Antibody substitutions against a DUF1652 domain-containing protein

The target, a DUF1652 domain-containing protein: MFPLLQLCQIVESGFYPLSCTCTVNPDGSLRVTIIDPESGRVKLLITGVSTATLTSVRETANFIGELRTELKAGRRAFAG

The starting antibody Fv: VH: EVQLVQSGAEVKKPGSSVKVSCKASGGISLLLGISWVRQAPGQGLEWMGGIIPIIDETNYAQKFQGRVTITADESTSTAYMELSSLRSEDTAVYYCARPPVGESDPESAFPSWGQGTLVTVSS VL: NFMLTQPHSVSESPGKTVTISCTRSSGSIRSNYVYWYQQRPGSAPTTVIYRNSERPSGVPDRFSGSIDSSSNSASLTISGLKTEDEADYYCQSLRGDEFYLVFGGGTKLTVL

The predicted pose of the binder on its target:
Amino acid sequence: MFPLLQLCQIVESGFYPLSCTCTVNPDGSLRVTIIDPESGRVKLLITGVSTATLTSVRETANFIGELRTELKAGRRAFAG
Amino acid sequence: EVQLVQSGAEVKKPGSSVKVSCKASGGISLLLGISWVRQAPGQGLEWMGGIIPIIDETNYAQKFQGRVTITADESTSTAYMELSSLRSEDTAVYYCARPPVGESDPESAFPSWGQGTLVTVSS
Amino acid sequence: NFMLTQPHSVSESPGKTVTISCTRSSGSIRSNYVYWYQQRPGSAPTTVIYRNSERPSGVPDRFSGSIDSSSNSASLTISGLKTEDEADYYCQSLRGDEFYLVFGGGTKLTVL
């Protein structure tokens, strides 16, 4: 189980060297924003991510892997 | 605050191997990644490789491919760099460094460095 | 694959301003963030600039970083030079979207 700040840091590290910001919404869900360092434009934004399923290394790695797949597909995914 | 503490200096003979450890303290998981950089006497910084455990990514500089192995043990918060087939030109200070880990915490948004480990390769 | 080229040495008097260049040989300097490290003799490097132009807390605001697309370079500028600024300075970038670091050759700053 990760403290919420540490969970955000782990998610952010999964996209280095891209700029990734992981923050907590007022309802406790996550907002993940990935920015292209060259242009400063958003490559991917997803919000409303439940932390209920991000309680282990494996679950968190799977989430990161899904977002990396979305990035490679070129989609600007929005989840709720 | 992230602190990286490395194992002590070593003296090695040519042809042997060395394994340097880098322990992360201050409550930070090694899932955030570690890079290894060396510096021969009077020389510049030279990247050797790095690991980001959460995405199972390990990369090595071309120069060290085949001689270097970088691993992480999450249970002990310790990363390792092993360099085999040592030669005298491998005499250097070896550093571990944490990559930037996100923009939500200003104290973690920039790399931090271990204190360095001197490895001397001599007959 | 690319190289980052820095001047081997620079020198300047206390109170003056020095700029250390870091020129990328191929691909855009803007493709990846540039970091700057200070290394005093016998010590580990410390970060003085991250993400092109940001300063860690505790780094004086007389240290600044910039990117120039026309010369394909990054610059570290130190104003109000102090003798304590005498050190080696390295720029560092990354290759593509990989965890793969590229360091500049380093610049020895002498404060006379």

The site spans helical residues (including Q9, I10, E12, S13 and R68), a loop carrying Y16 and P17, and a strand through S19 to T21. Antibody residues are marked HC (heavy chain) or LC (light chain) and numbered sequentially along each chain; unmarked residues belong to the target. All structures and binding effects here are computed predictions, with nothing measured in the laboratory.

1. HC I52 rests against Y16, and HC E103 hydrogen-bonds to T21. How does HC I52→K + HC E103→D fare? Result: The candidate ranks better and becomes the working design. HC K52 hydrogen-bonds to the backbone of S13 and Y16, although it lies near the likewise positive R68. HC D103 bonds to S19 and T21 and pairs backbones with C20. The added hydrogen bonds may explain the gain, but neither substitution can be credited alone.

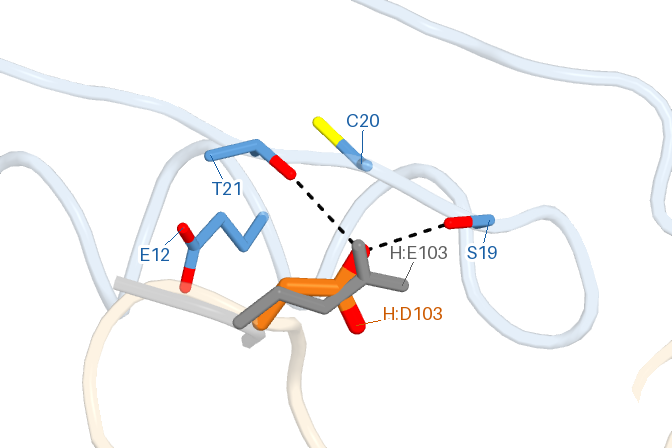
HC E103→D, with the old side chain gray, the new one orange, and target E12, S19, C20 and T21 blue. Here and below, any dashes link polar atoms that lie close in one sampled model; a bond that most other predictions lack is treated as absent in the text.

2. HC P99, in CDR-H3, lies against Y16. What follows from HC P99→Y? Result: The change is computed to be favorable and is carried forward. HC Y99 still contacts Y16, plausibly offering a broader, aromatic surface. Elsewhere, HC E57 gains a salt bridge with R68.

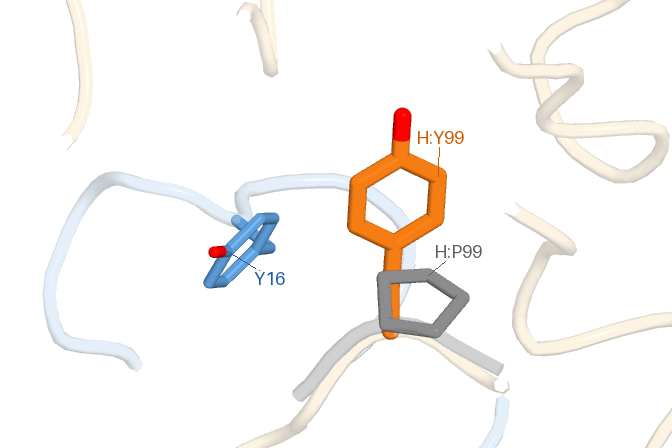
HC P99→Y beside target Y16.

3. HC V101 contacts E12 and S13. What does HC V101→T do? Result: It ranks worse and is dropped. Threonine keeps only the S13 contact. Trading a methyl for a hydroxyl may, in this setting, bury a polar group without compensation.

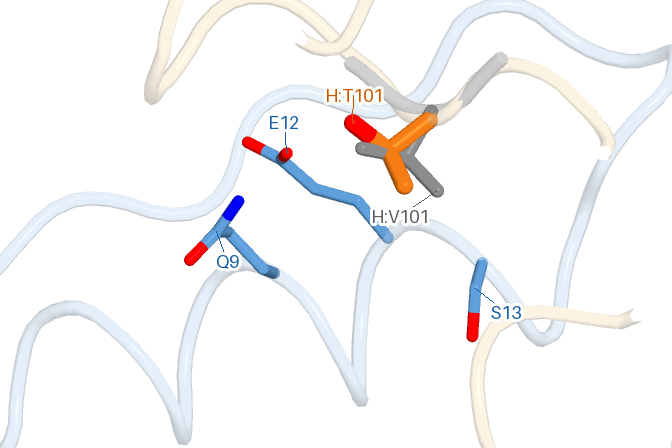
HC V101→T with target Q9, E12 and S13.

4. LC L94 sits against Y16 and P17, and HC V101 against E12 and S13. What about HC V101→T + LC L94→F? Result: By the model, this candidate is far less likely to bind. No reliable binding arrangement emerges, so contacts cannot explain the loss.

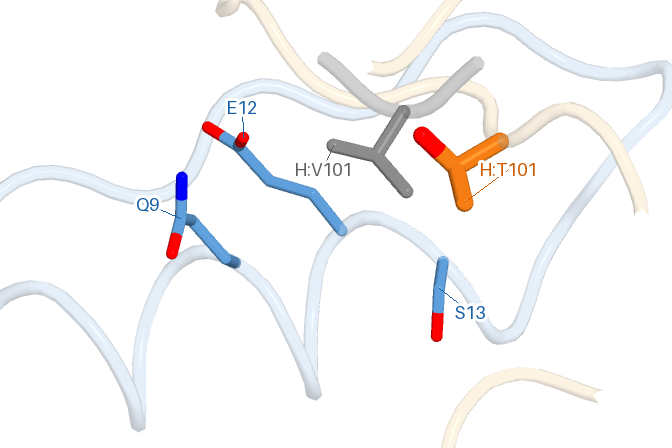
HC V101→T near target Q9, E12 and S13.

5. LC N32 grazes P17, while LC L94 meets Y16 and P17. How does LC N32→I + LC L94→F compare? Result: The pair ranks worse. LC F94 keeps both partners, LC I32 makes no stable contact, and neighboring LC Y33 loses a hydrogen bond to S19. Either substitution could be disturbing the light chain's fit.

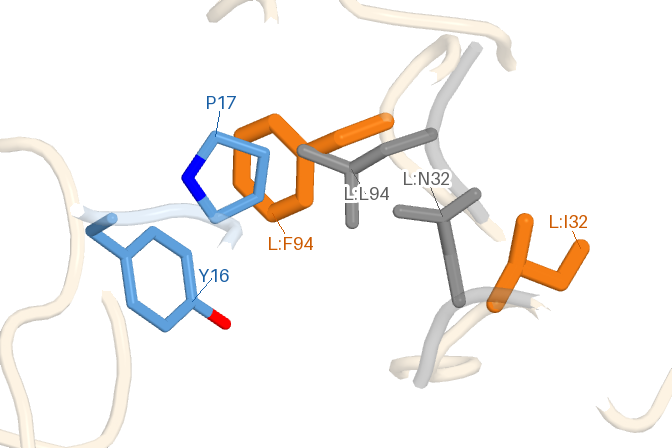
LC L94→F and LC N32→I with target Y16 and P17.

6. LC Y33, in CDR-L1, hydrogen-bonds to S19 and lies against S19 and P37. What is the effect of LC Y33→E? Result: It is computed to be strongly unfavorable, and the antibody cannot be placed with confidence. A flexible, charged side chain probably cannot replace the ring's flat packing surface.

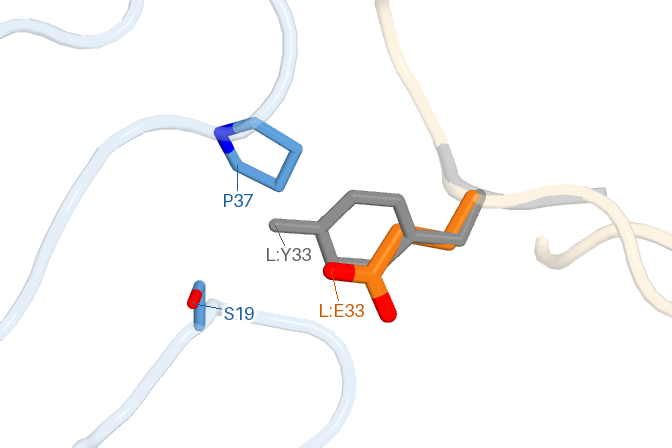
LC Y33→E, overlaid on the earlier design's pose, with target S19 and P37.

7. HC I54, in CDR-H2, nestles among I10, A61 and I64. Where does HC I54→Y rank? Result: It ranks worse than the working design. Tyrosine touches F2 and I10 but leaves A61 and I64, suggesting that this hydrophobic patch suits a smaller, aliphatic side chain.

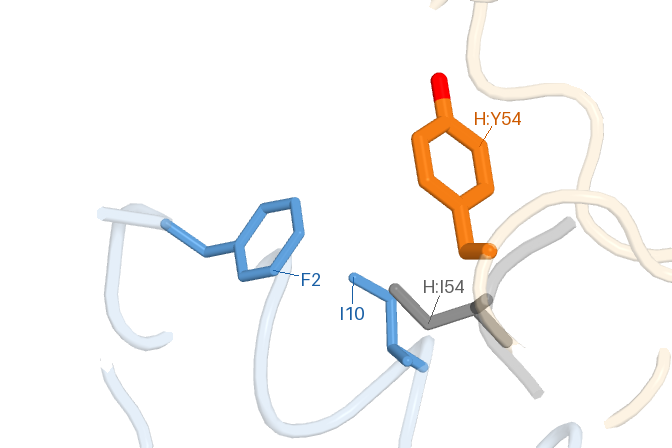
HC I54→Y with target F2 and I10, the old binder overlaid on the new pose.

8. HC I55 contacts G14 and R68, while HC D103 only brushes E12, C20 and T21 in the current model. What comes of HC I55→Q + HC D103→H? Result: The ranking is about unchanged, and the working design stays. HC Q55 retains R68, and HC H103 makes backbone hydrogen bonds with E12 and C20. Both changes may be tolerated, or their effects may cancel.

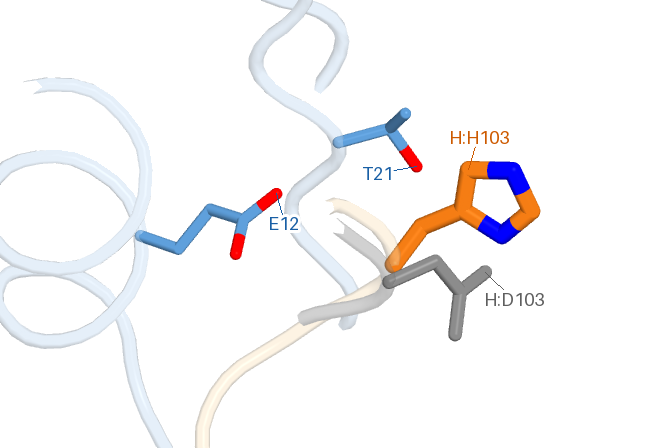
HC D103→H with target E12 and T21.

9. HC V101 touches E12 and S13; HC A109 has no consistent target partner. How does HC V101→T + HC A109→G fare? Result: This candidate ranks far worse. HC T101 only skims the helix, although HC D103 gains bonds to the strand. Glycine might loosen CDR-H3, but the contacts do not explain so large a drop.

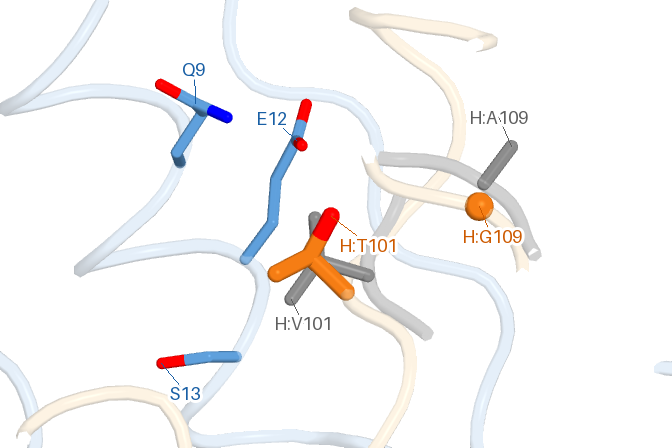
HC V101→T and HC A109→G with target Q9, E12 and S13.

10. HC V101 meets E12 and S13, and HC D103 lightly touches E12, C20 and T21. What does HC V101→T + HC D103→Y do? Result: The model makes binding far less likely. HC T101 retains only S13, HC Y103 remains loosely engaged, and LC Y33 loses its S19 hydrogen bond. The ring seems to add bulk without useful packing, though its share of the loss is uncertain.

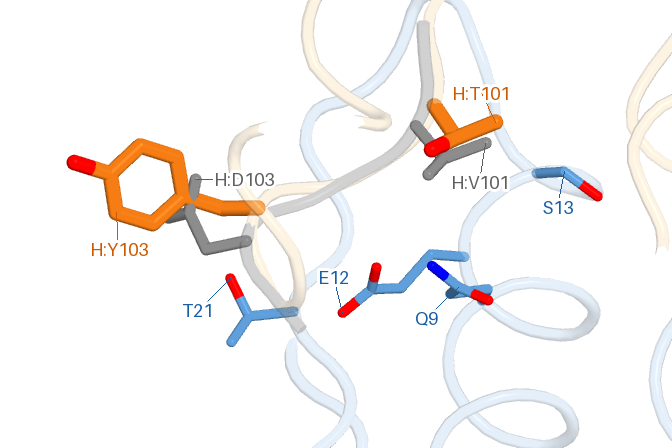
HC D103→Y and HC V101→T with target Q9, E12, S13 and T21.

11. HC K52 hydrogen-bonds to the backbone of S13 and Y16. What happens with HC K52→N? Result: It ranks far worse. Asparagine bonds only to S13, and CDR-H1 contacts rearrange. Lysine's reach and positive charge probably suit these backbone carbonyls better.

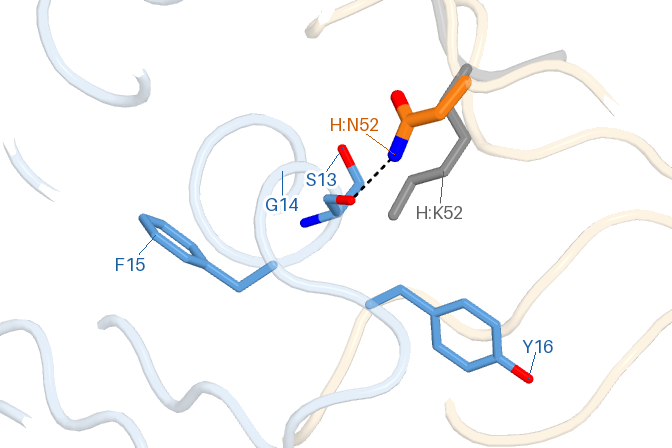
HC K52→N with target S13, G14, F15 and Y16.

12. HC V101 contacts E12 and S13, while LC L101, in CDR-L3, scarcely reaches Y16. How does HC V101→T + LC L101→E compare? Result: The pair is computed to be favorable and joins the working design. LC E101 lies against Y16 and hydrogen-bonds to it. HC T101 touches Q9 and pairs backbones with S13, and HC D103 gains bonds to E12, S19 and C20. Since HC V101→T alone ranks worse, the glutamate appears to make the difference, perhaps in cooperation with the threonine.

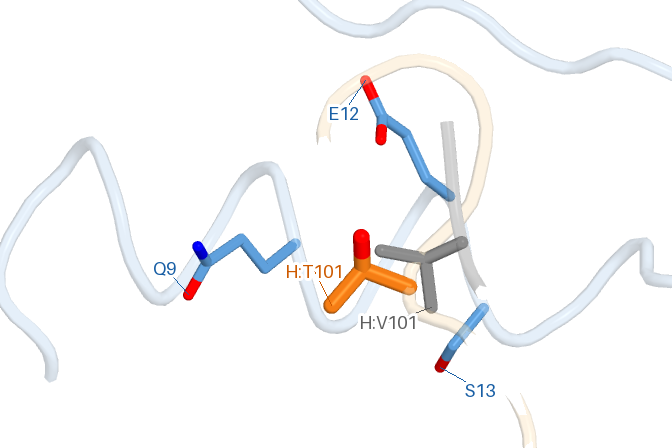
HC V101→T beside target Q9, E12 and S13.

13. HC I55 rests on G14 and R68. What is the effect of HC I55→D? Result: The candidate ranks far worse. HC D55 forms a salt bridge with R68, but HC E57 loses its own, and the G14 contact disappears. The substitution apparently sacrifices packing merely to exchange one ion pair for another.

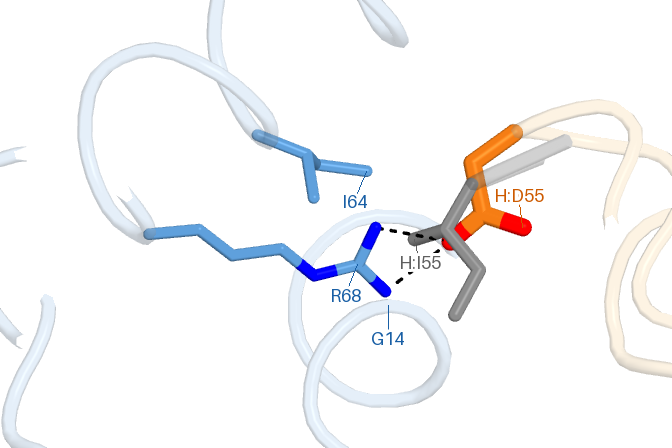
HC I55→D with target G14, I64 and R68.

14. HC T101 engages Q9 and S13, and HC D103 bonds to E12, S19, C20 and T21. What follows from HC T101→V + HC D103→T? Result: The combination is computed to be strongly unfavorable. HC V101 lacks the S13 backbone bond, and HC T103 contacts only E12. Releasing the strand is a plausible cause, but the two effects are not separated.

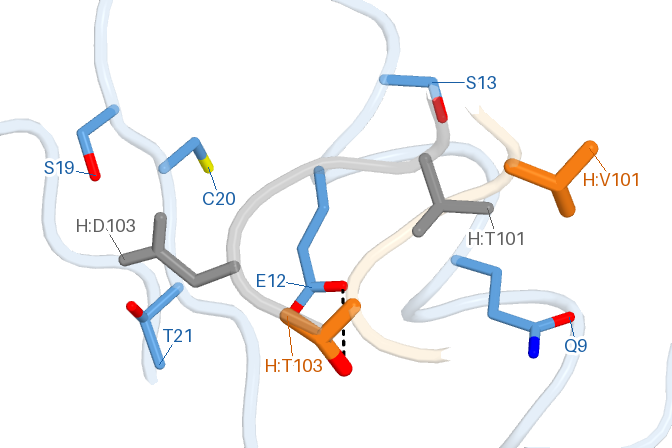
HC D103→T and HC T101→V with target Q9, E12, S13, S19, C20 and T21.

15. HC D103 links E12 with the strand, while LC N32 grazes P17 and P37. Where does HC D103→N + LC N32→I rank? Result: It ranks far worse. HC N103 bonds to E12 and the C20 backbone but gives up S19 and T21, and LC I32 has no lasting contact. HC K52 and HC T101 also lose their S13 bonds. The thinner polar network may be responsible, with either substitution contributing.

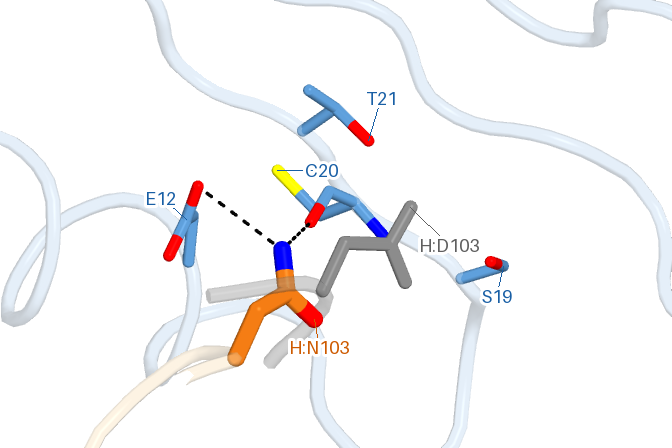
HC D103→N with target E12, S19, C20 and T21.

16. LC S31 brushes P37 and E38, and LC E101 hydrogen-bonds to Y16. What about LC S31→I + LC E101→M? Result: By the model, binding is far less likely. LC I31 stays peripheral, while LC M101 and HC Y99 both lose Y16. LC Y35 gains a hydrogen bond to Y16, yet losing the glutamate seems the likelier cause, though it is not tested alone.

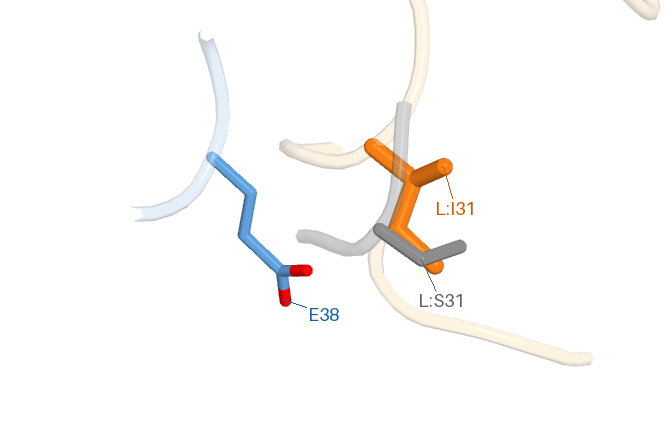
LC S31→I beside target E38.

The best design overall is candidate 12, which carries HC I52→K + HC P99→Y + HC V101→T + HC E103→D + LC L101→E. It ranks far better than the start, and its interface is predicted with confidence.

Its sequence: VH: EVQLVQSGAEVKKPGSSVKVSCKASGGISLLLGISWVRQAPGQGLEWMGGIKPIIDETNYAQKFQGRVTITADESTSTAYMELSSLRSEDTAVYYCARYPTGDSDPESAFPSWGQGTLVTVSS VL: NFMLTQPHSVSESPGKTVTISCTRSSGSIRSNYVYWYQQRPGSAPTTVIYRNSERPSGVPDRFSGSIDSSSNSASLTISGLKTEDEADYYCQSLRGDEFYEVFGGGTKLTVL

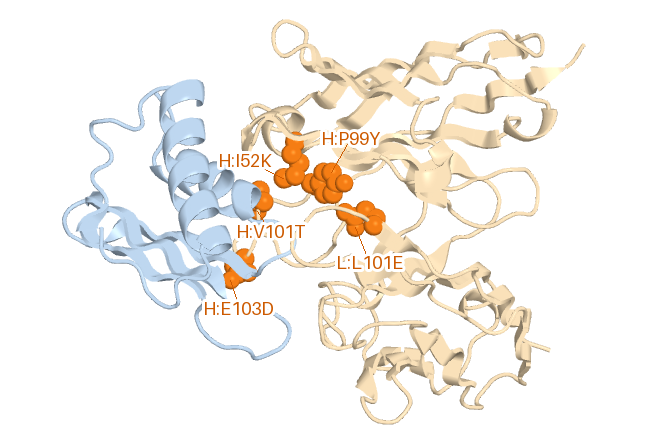
The whole final complex, with the target pale blue, the binder pale orange, and side chains that differ from the start as orange spheres.

The predictions favor a binder that surrounds Y16 with rings and nonpolar side chains (HC Y99, HC P100, LC L94 and LC F99) and offers it a hydrogen-bond acceptor, LC E101. They favor a long, positive donor at HC 52 for the S13 backbone, a short aspartate at HC 103 along the strand, and an aromatic at LC 33 against S19 and P37. Isoleucines at HC 54 and HC 55 cover the helical surface, while HC E57 pairs with R68. Threonine at HC 101 is favored only alongside LC E101.

They disfavor a bulky ring at HC 54, an acid at HC 55 or LC 33, and a short amide at HC 52. With less certainty, because these come only in pairs, they also count against LC F94, LC I32, LC M101, HC G109, and tyrosine, threonine or asparagine at HC 103.